# Fitting a helical minibinder to a musk deer galectin

A leucine sits at the very end of this target's chain, its greasy side chain adjoining a site built mostly of β-strands. The target is a galectin from Moschus, the musk deer, and the binder was a 65-residue miniprotein with two helices.

Target sequence: MDSLPNPYQQSVSLTVGYMVKIKANIQCPCGKNPEFVVDFCTGIEKGCNIAFHFRVYTNNVVVMNSFQEGGWQEEKKVFSVPFMPGQPFELRFLVLENEYQVFVDNKPTYLFAHRLPSQSVKMLEVRGDIVLTSVDTL

Starting binder: MSEEEEEEEALQREILELLDLLDELMEAKRHGGGNPATIAKMRRLFARVERRLVRLYREAARRRQ

Modelled complex:
């Protein structure tokens, strides 16, 4: 299988039950810990709102936030980071009525409550220190 | 097995069942559609999984106090 573009962008329309499944490998750049981001954005323009910003600092922390009216909101930090450099992983985002449920390798790992309406999300972006092999949506 | 272990095991089974149904829907989408019985199953499982996930997070928060 060939890798996908990075940054990867795809139009989405979130409803309860919507699932994004991402398959990727973490790159191991010399001298630094890899980082990657998944954004659920309300548009394609610079400065658009981000309903769910999911940032992984490998060997450190996962930071979840929203971007609204030109600014970052309250961070949610989780220090359980089950992403192993050099290993393939499956990352799923399931849209539930009140939150996103995030699975890492089929284990429920993170939750993020909706701050913006999920139906306002129009674009998925995936970027960072990963080789992206597939993105499947439902 | 303790009651906590039984509850966690049951939740894990529900989650895996939900993920299997969603994978089935993704596969059906690649072939041009999904069937109503699978969609109905998925909706029933969402309600159960959401309630159980909220409970799990509340239990974890209590343990940290």
């Amino acid at each position: 299988m060939d890798s996908l573009p990075n940054p990867y962008q795809q139009s989405v329309s979130l409803t309860v039950g919507y699932m994004v499944k991402i398959k990727a490998n973490i790159q191991c750049p010399c001298g630094k810990n890899p980082e990657f981001v998944v954004d659920f954005c309300t548009g394609i323009e610079k400065g658009c709102n981000i309903a769910f910003h999911f940032r992984v600092y490998t060997n450190n922390v996962v930071v979840m936030n929203s971007f609204q009216e030109g600014g970052w909101q309250e961070e949610k930090k989780v220090f359980s980071v089950p992403f192993m450099p050099g290993q393939p992983f499956e990352l799923r985002f399931l849209v539930l009525e009140n939150e996103y449920q995030v699975f890492v390798d089929n284990k429920p790992t993170y939750l993020f409550a909706h701050r913006l309406p999920s139906q306002s999300v129009k674009m998925l972006e995936v970027r960072g220190d990963i080789v992206l092999t597939s993105v499947d949506t439902l | 097995m303790s009651e906590e272990e039984e509850e966690e095991e049951a939740l894990q089974r529900e989650i895996l069942e939900l993920l299997d149904l969603l994978d089935e829907l993704m596969e059906a989408k690649r072939h041009g559609g999904g069937n109503p019985a699978t969609i109905a199953k998925m909706r029933r499982l969402f309600a159960r999984v959401e309630r159980r996930l909220v409970r799990l997070y509340r239990e974890a928060a209590r343990r940290r106090q």

Every structure and binding change here came from computation, with nothing measured in a lab. Each candidate was made by editing the best design so far, called the reference, and was then compared with it.

## The middle of helix 1 and its surroundings

Introducing L22V into the binder greatly increased its predicted affinity. The starting design had no reliable placement on the target, whereas this candidate settled with its Val22 against the target's Leu138. The shorter side chain may have let helix 1 sit closer, though there was no earlier pose to compare. This became the reference.

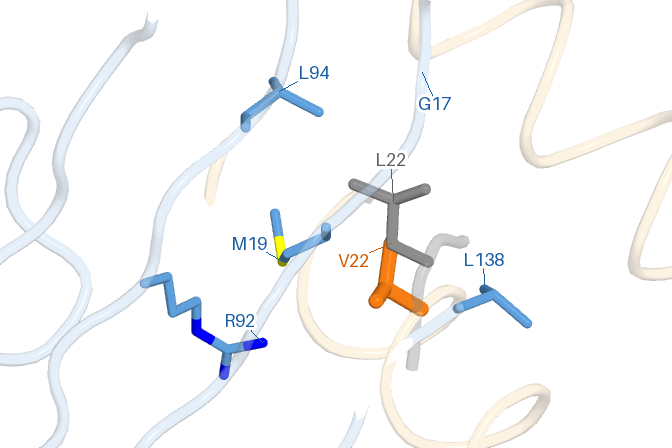
L22V near the target's Met19 and Leu138, with the old side chain gray, the new one orange and target residues blue. Only one of the repeated predictions is pictured each time, with dashes for its possible hydrogen bonds; the text follows the consensus of the predictions, so the two can differ.

Predicted affinity for the D23L, R30A and L53V candidate went down sharply, and no convincing pose remained. In the reference, the binder's Asp23 formed salt bridges with the target's Lys21 and Arg92, while Arg30 paired with the target's Asp136. On helix 2, Leu53 rested on the target's Gln101 and Pro108. Losing the charge pairs plausibly hurt, but the edits could not be separated.

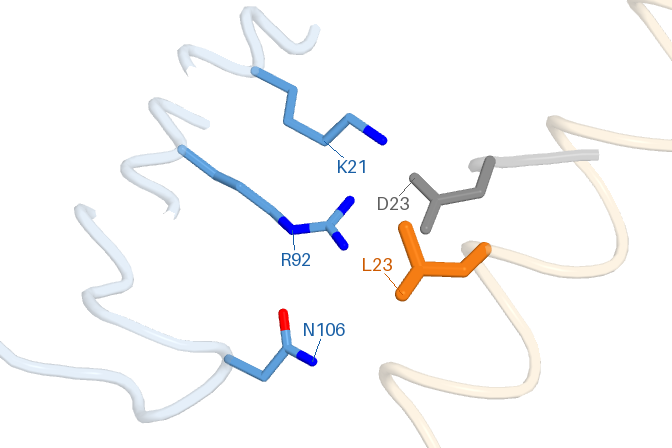
D23L overlaid on the earlier pose, with the target's Lys21, Arg92 and Asn106.

With L19V, F46L and Y57I, binding was judged far worse in the model, again without a dependable pose. The binder's Leu19 had covered the target's Met19, Arg92 and Asn106, and Phe46 had lain across the target's Val16, Gly17, Leu94 and Leu96. The binder's Tyr57 had met the target's Pro108, Thr109 and Leu111, hydrogen-bonding to the Thr109 backbone. Every replacement was smaller, probably leaving too little surface to pack.

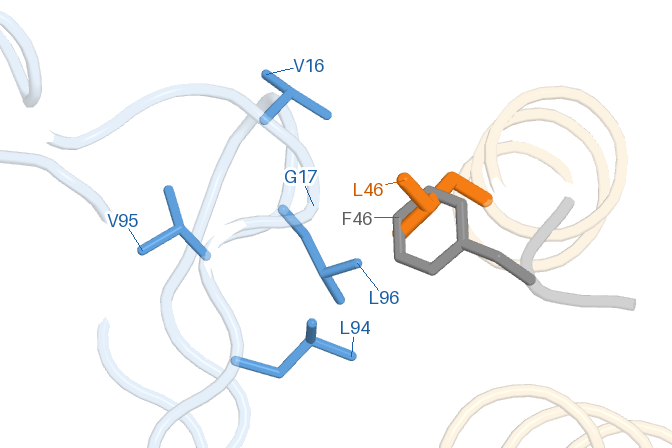
F46L with the target's Val16, Gly17, Leu94 and Leu96.

According to the structural model, L16N, L18Y and M26I together increased binding. The binder's Ile26 kept methionine's contacts with the target's Lys21, Asp136 and Leu138 but gave up Met19 and Thr137. Asn16 only grazed the target's Asn106, where leucine had packed, and Tyr18 newly brushed the target's Gly17, Met19 and Leu94. The binder's Leu19 also left Met19, and its Lys29 lost a hydrogen bond to Thr137. These contacts did not explain the gain, but all three edits were carried forward.

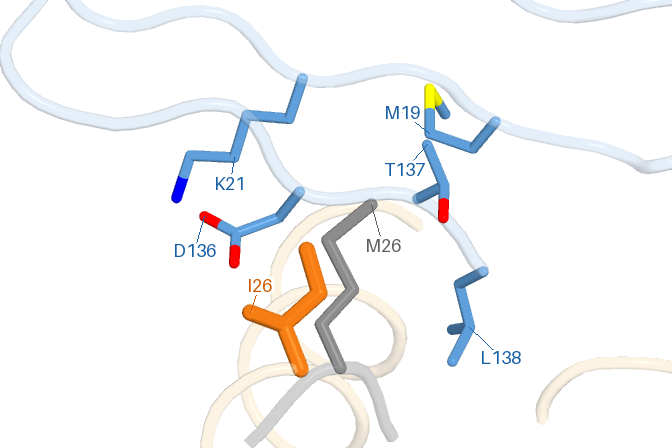
M26I with the target's Met19, Lys21, Asp136 and Leu138.

For L19I with L25F, predicted binding deteriorated badly. The binder's Ile19 still met the target's Arg92 and Asn106, and Phe25 met the target's Leu138 as leucine had. Elsewhere, the binder's Ile26 slipped off the target's Lys21. So small a change hardly accounted for so large a drop, though the new shapes may have fitted less well.

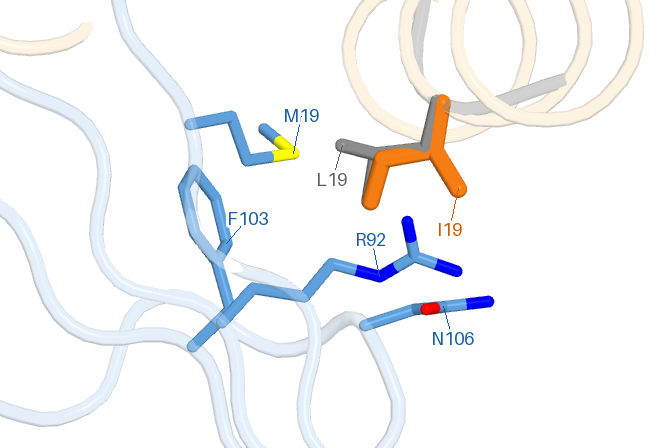
L19I with the target's Met19, Arg92, Phe103 and Asn106.

## Charged positions around the interface

The K29R candidate was predicted to perform on par with the reference, which stayed in place. In this comparison, both lysine and arginine on the binder hydrogen-bonded to the backbone of the target's Thr137. Either long donor seemed able to reach it.

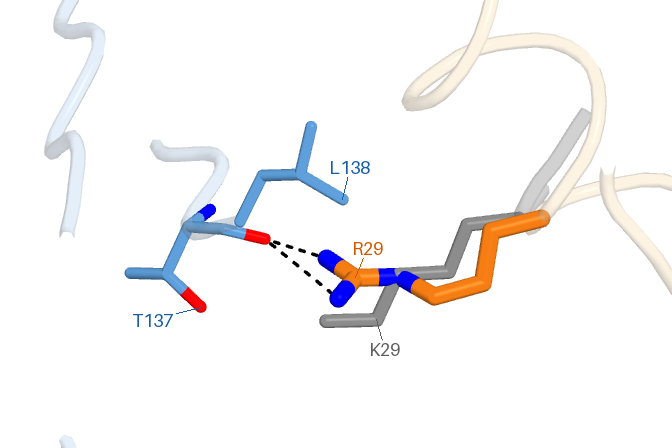
K29R with the target's Thr137 and Leu138.

Introducing E50K left predicted affinity essentially unchanged, and the edit was not kept. The binder's Glu50 had touched the target's Leu96 while sitting near the like-charged Glu97. Lysine preserved the packing and turned that repulsion into a salt bridge. Perhaps the pair was too exposed to water to matter much.

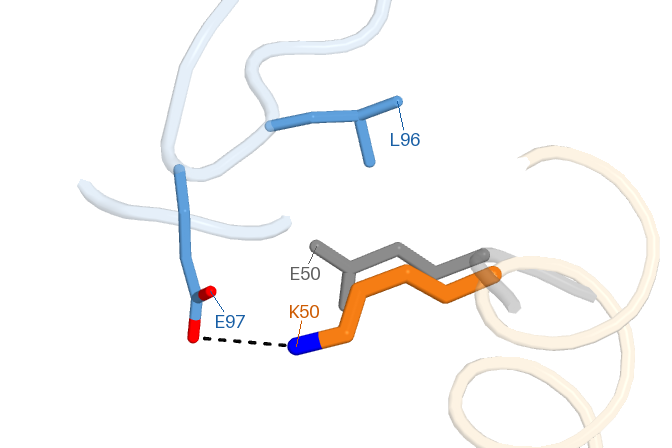
E50K with the target's Leu96 and Glu97.

Predicted affinity for the D23E candidate went down. The binder's aspartate had bridged the target's Lys21 and Arg92, but glutamate engaged only Lys21. New hydrogen bonds, from the binder's Asn16 to the target's Asn106 and from Glu50 to the target's Glu97 backbone, did not compensate. With charge unchanged, the lone edit suggested that the shorter acid fitted these basic residues better.

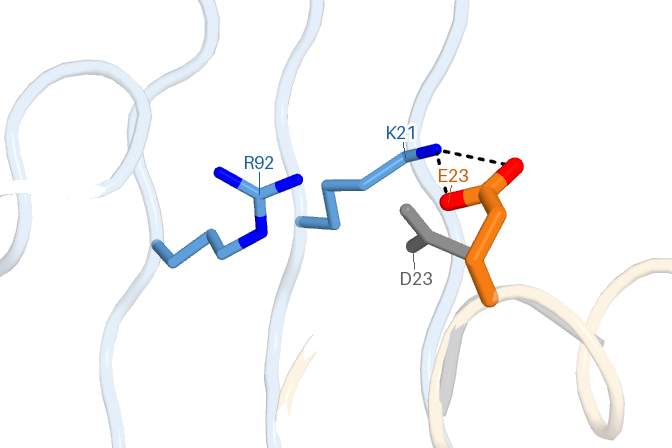
D23E with the target's Lys21 and Arg92.

## Packing along both helices

The model judged L19S, I26K and L53Y far worse for binding and could not place the candidate with confidence. Serine removed most of the binder side chain that lay on the target's Arg92 and Asn106. Lysine brought positive charge toward the target's Lys21, and tyrosine added bulk by its Gln101 and Pro108. Any of these could have contributed.

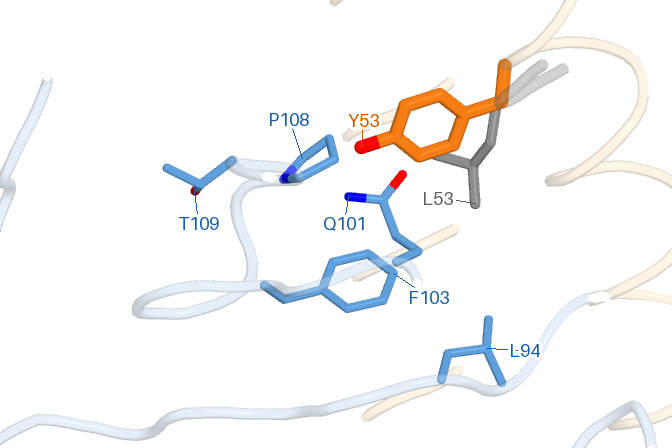
L53Y overlaid on the earlier pose, with the target's Gln101, Phe103 and Pro108.

According to the model, Y18F, L19K and R30L greatly decreased binding, leaving no trustworthy pose. The binder's Tyr18 had made only glancing contact, so the other edits were likelier suspects. Lys19 would put a positive charge beside the target's Arg92, and Leu30 could not form a salt bridge with the target's Asp136.

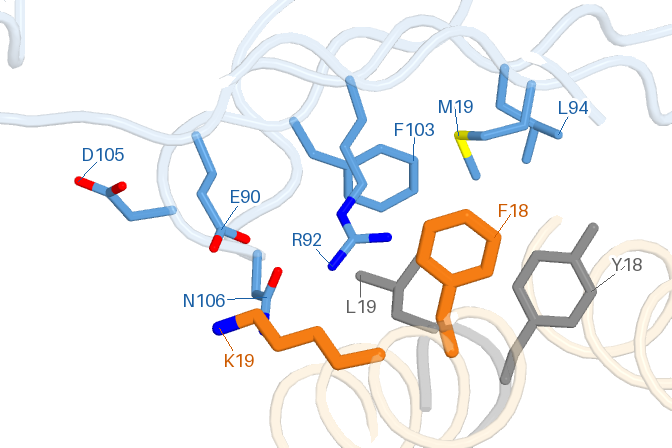
L19K and Y18F overlaid on the earlier pose, with the target's Met19, Arg92, Leu94 and Asn106.

For L21I with V54A, predicted binding improved. Binder position 21 made no lasting target contact before or after, and Ala54 gave up valine's faint touch on the target's Glu99. Meanwhile, the binder's Tyr57 gained a hydrogen bond to the target's Gln101, and Glu50 left the target's Leu96. The benefit may have come indirectly, through a shift of helix 2. Both edits joined the reference.

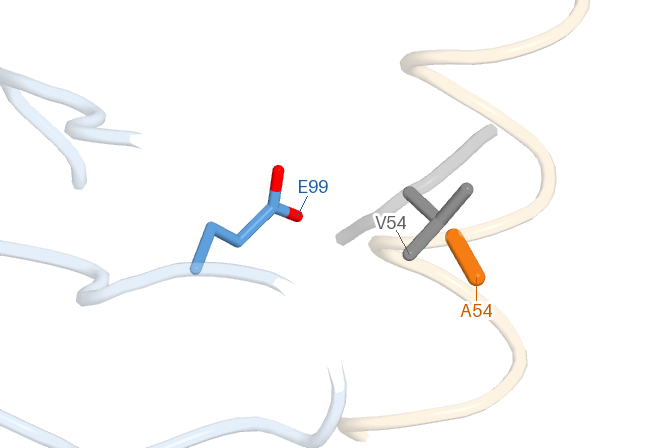
V54A with the target's Glu99.

The V22I, I26L and L53I candidate performed worse than the reference in the prediction. The binder's Ile22 met the target's Met19 and Leu138, as valine had, while Leu26 lost the target's Lys21. The binder's Ile53 pressed more firmly on the target's Leu96 and Gln101, Glu50 regained Leu96, and Asp23 no longer sat near the target's like-charged Glu90. Those apparent gains were not enough, hinting that exact shape mattered on helix 1.

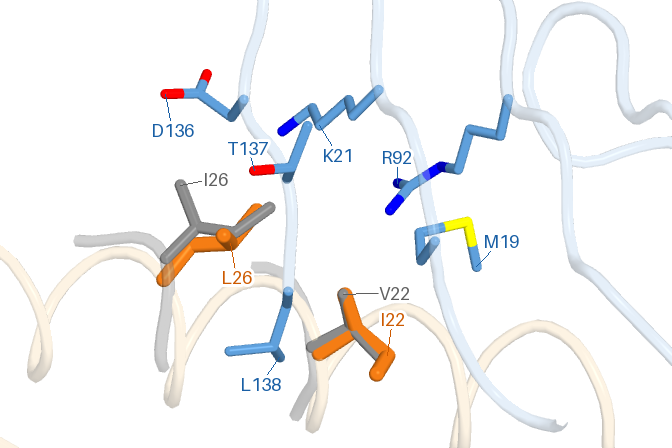
I26L and V22I with the target's Met19, Lys21, Asp136 and Leu138.

## Helix 2 and the edges of the site

Introducing E6R, R55K and Y57K increased predicted affinity. Binder positions 6 and 55 had no persistent target contact in either form. Lys57 gave up tyrosine's hydrogen bond to the target's Gln101, kept its packing on Leu111, and lay along Glu99 to form a salt bridge. That pairing was the most visible explanation, though no candidate isolated it. All three edits were kept.

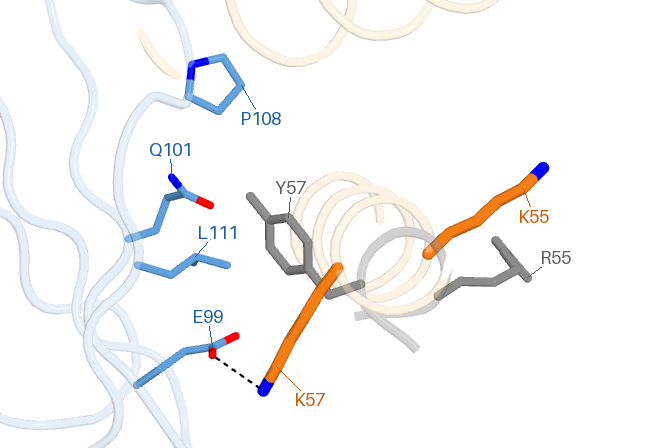
Y57K and R55K with the target's Glu99, Gln101 and Leu111.

Predicted affinity for the N16F, L25R and L56F candidate fell steeply. Neither new phenylalanine held a target contact, while the binder's Arg25 still lay on the target's Leu138, probably a poor partner for a charged group. The binder's Gln12 lost its hydrogen bond to the target's Asn106 backbone, Val22 left Met19, and Leu53 left Gln101. New packing of the binder's Tyr18 on Leu94 and Leu19 on Phe103 did not offset this.

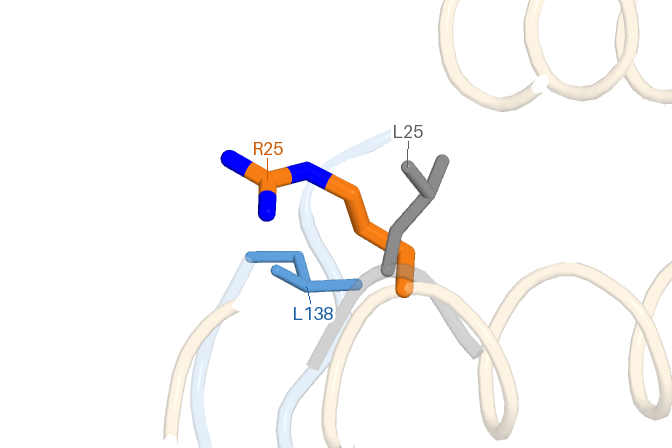
L25R with the target's Leu138.

With F46Y, L53Y and K57R, modelled binding was judged far worse. The binder's Tyr46 covered the same target patch as phenylalanine, but brought a hydroxyl to mostly nonpolar surroundings. Tyr53 traded the target's Pro108 for Leu96 and hydrogen-bonded to Gln101. Arg57 kept the salt bridge to the target's Glu99 but lost its packing there and on Leu111. Poorer nonpolar fit may have outweighed the new hydrogen bond.

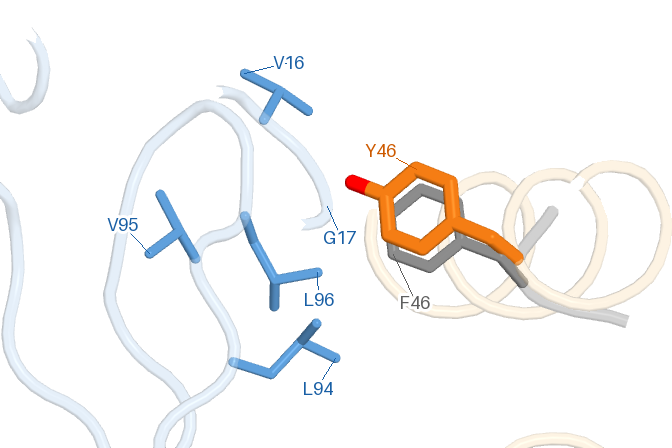
F46Y with the target's Val16, Gly17, Leu94 and Leu96.

According to the model, A28L decreased binding. Neither alanine nor leucine at this helix 1 position made steady contact with the target, so the interface offered no explanation.

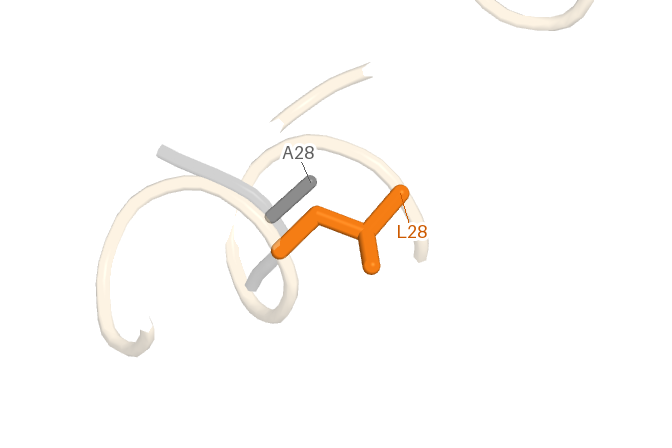
A28L, with no target residue close enough to be drawn.

## What this galectin surface wants

The best design overall came from the E6R, R55K and Y57K candidate, which also carried L16N, L18Y, L21I, L22V, M26I and V54A. It had a confidently modelled interface and far better predicted binding than the start.

Final binder: MSEEEREEEALQREINEYLDIVDELIEAKRHGGGNPATIAKMRRLFARVERRLAKLKREAARRRQ

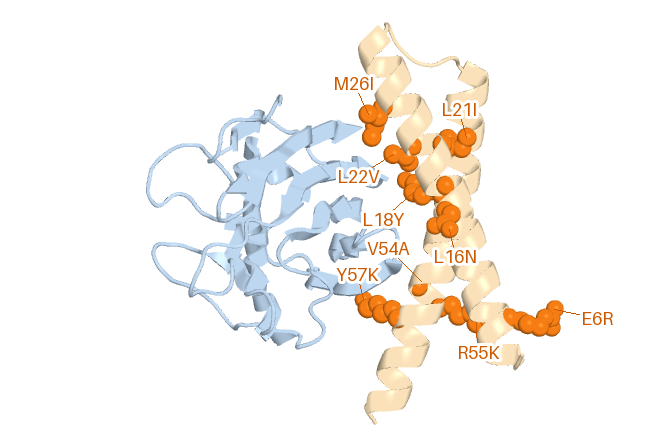
The final complex, with the target pale blue, the binder pale orange and side chains that differ from the start as orange spheres.

On helix 1, the predictions favored compact aliphatic side chains around the target's Leu138: Val22, the only edit to win on its own, with Leu25 and Ile26. They favored leucine at binder position 19, against the target's Arg92 and Asn106. Nearby, the binder's Gln12 bonded to the Asn106 backbone, and its Ile15 covered the target's Phe103 and Pro108.

The preferred charges complemented the target's: a short acid at binder position 23 for Lys21 and Arg92, arginine at 30 for Asp136, and lysine at 57 for Glu99. Position 29 accepted lysine or arginine, and position 50 either charge. Helix 2 did best with Phe46 over the target's Val16, Gly17, Leu94 and Leu96, and Leu53 against its Gln101 and Pro108.

The predictions argued against lengthening the binder's Asp23 or putting leucine at 28. Replacing its Leu19, Leu25, Arg30, Phe46 or Leu53 also looked risky, even with similar side chains, though those edits were only ever tried in combination.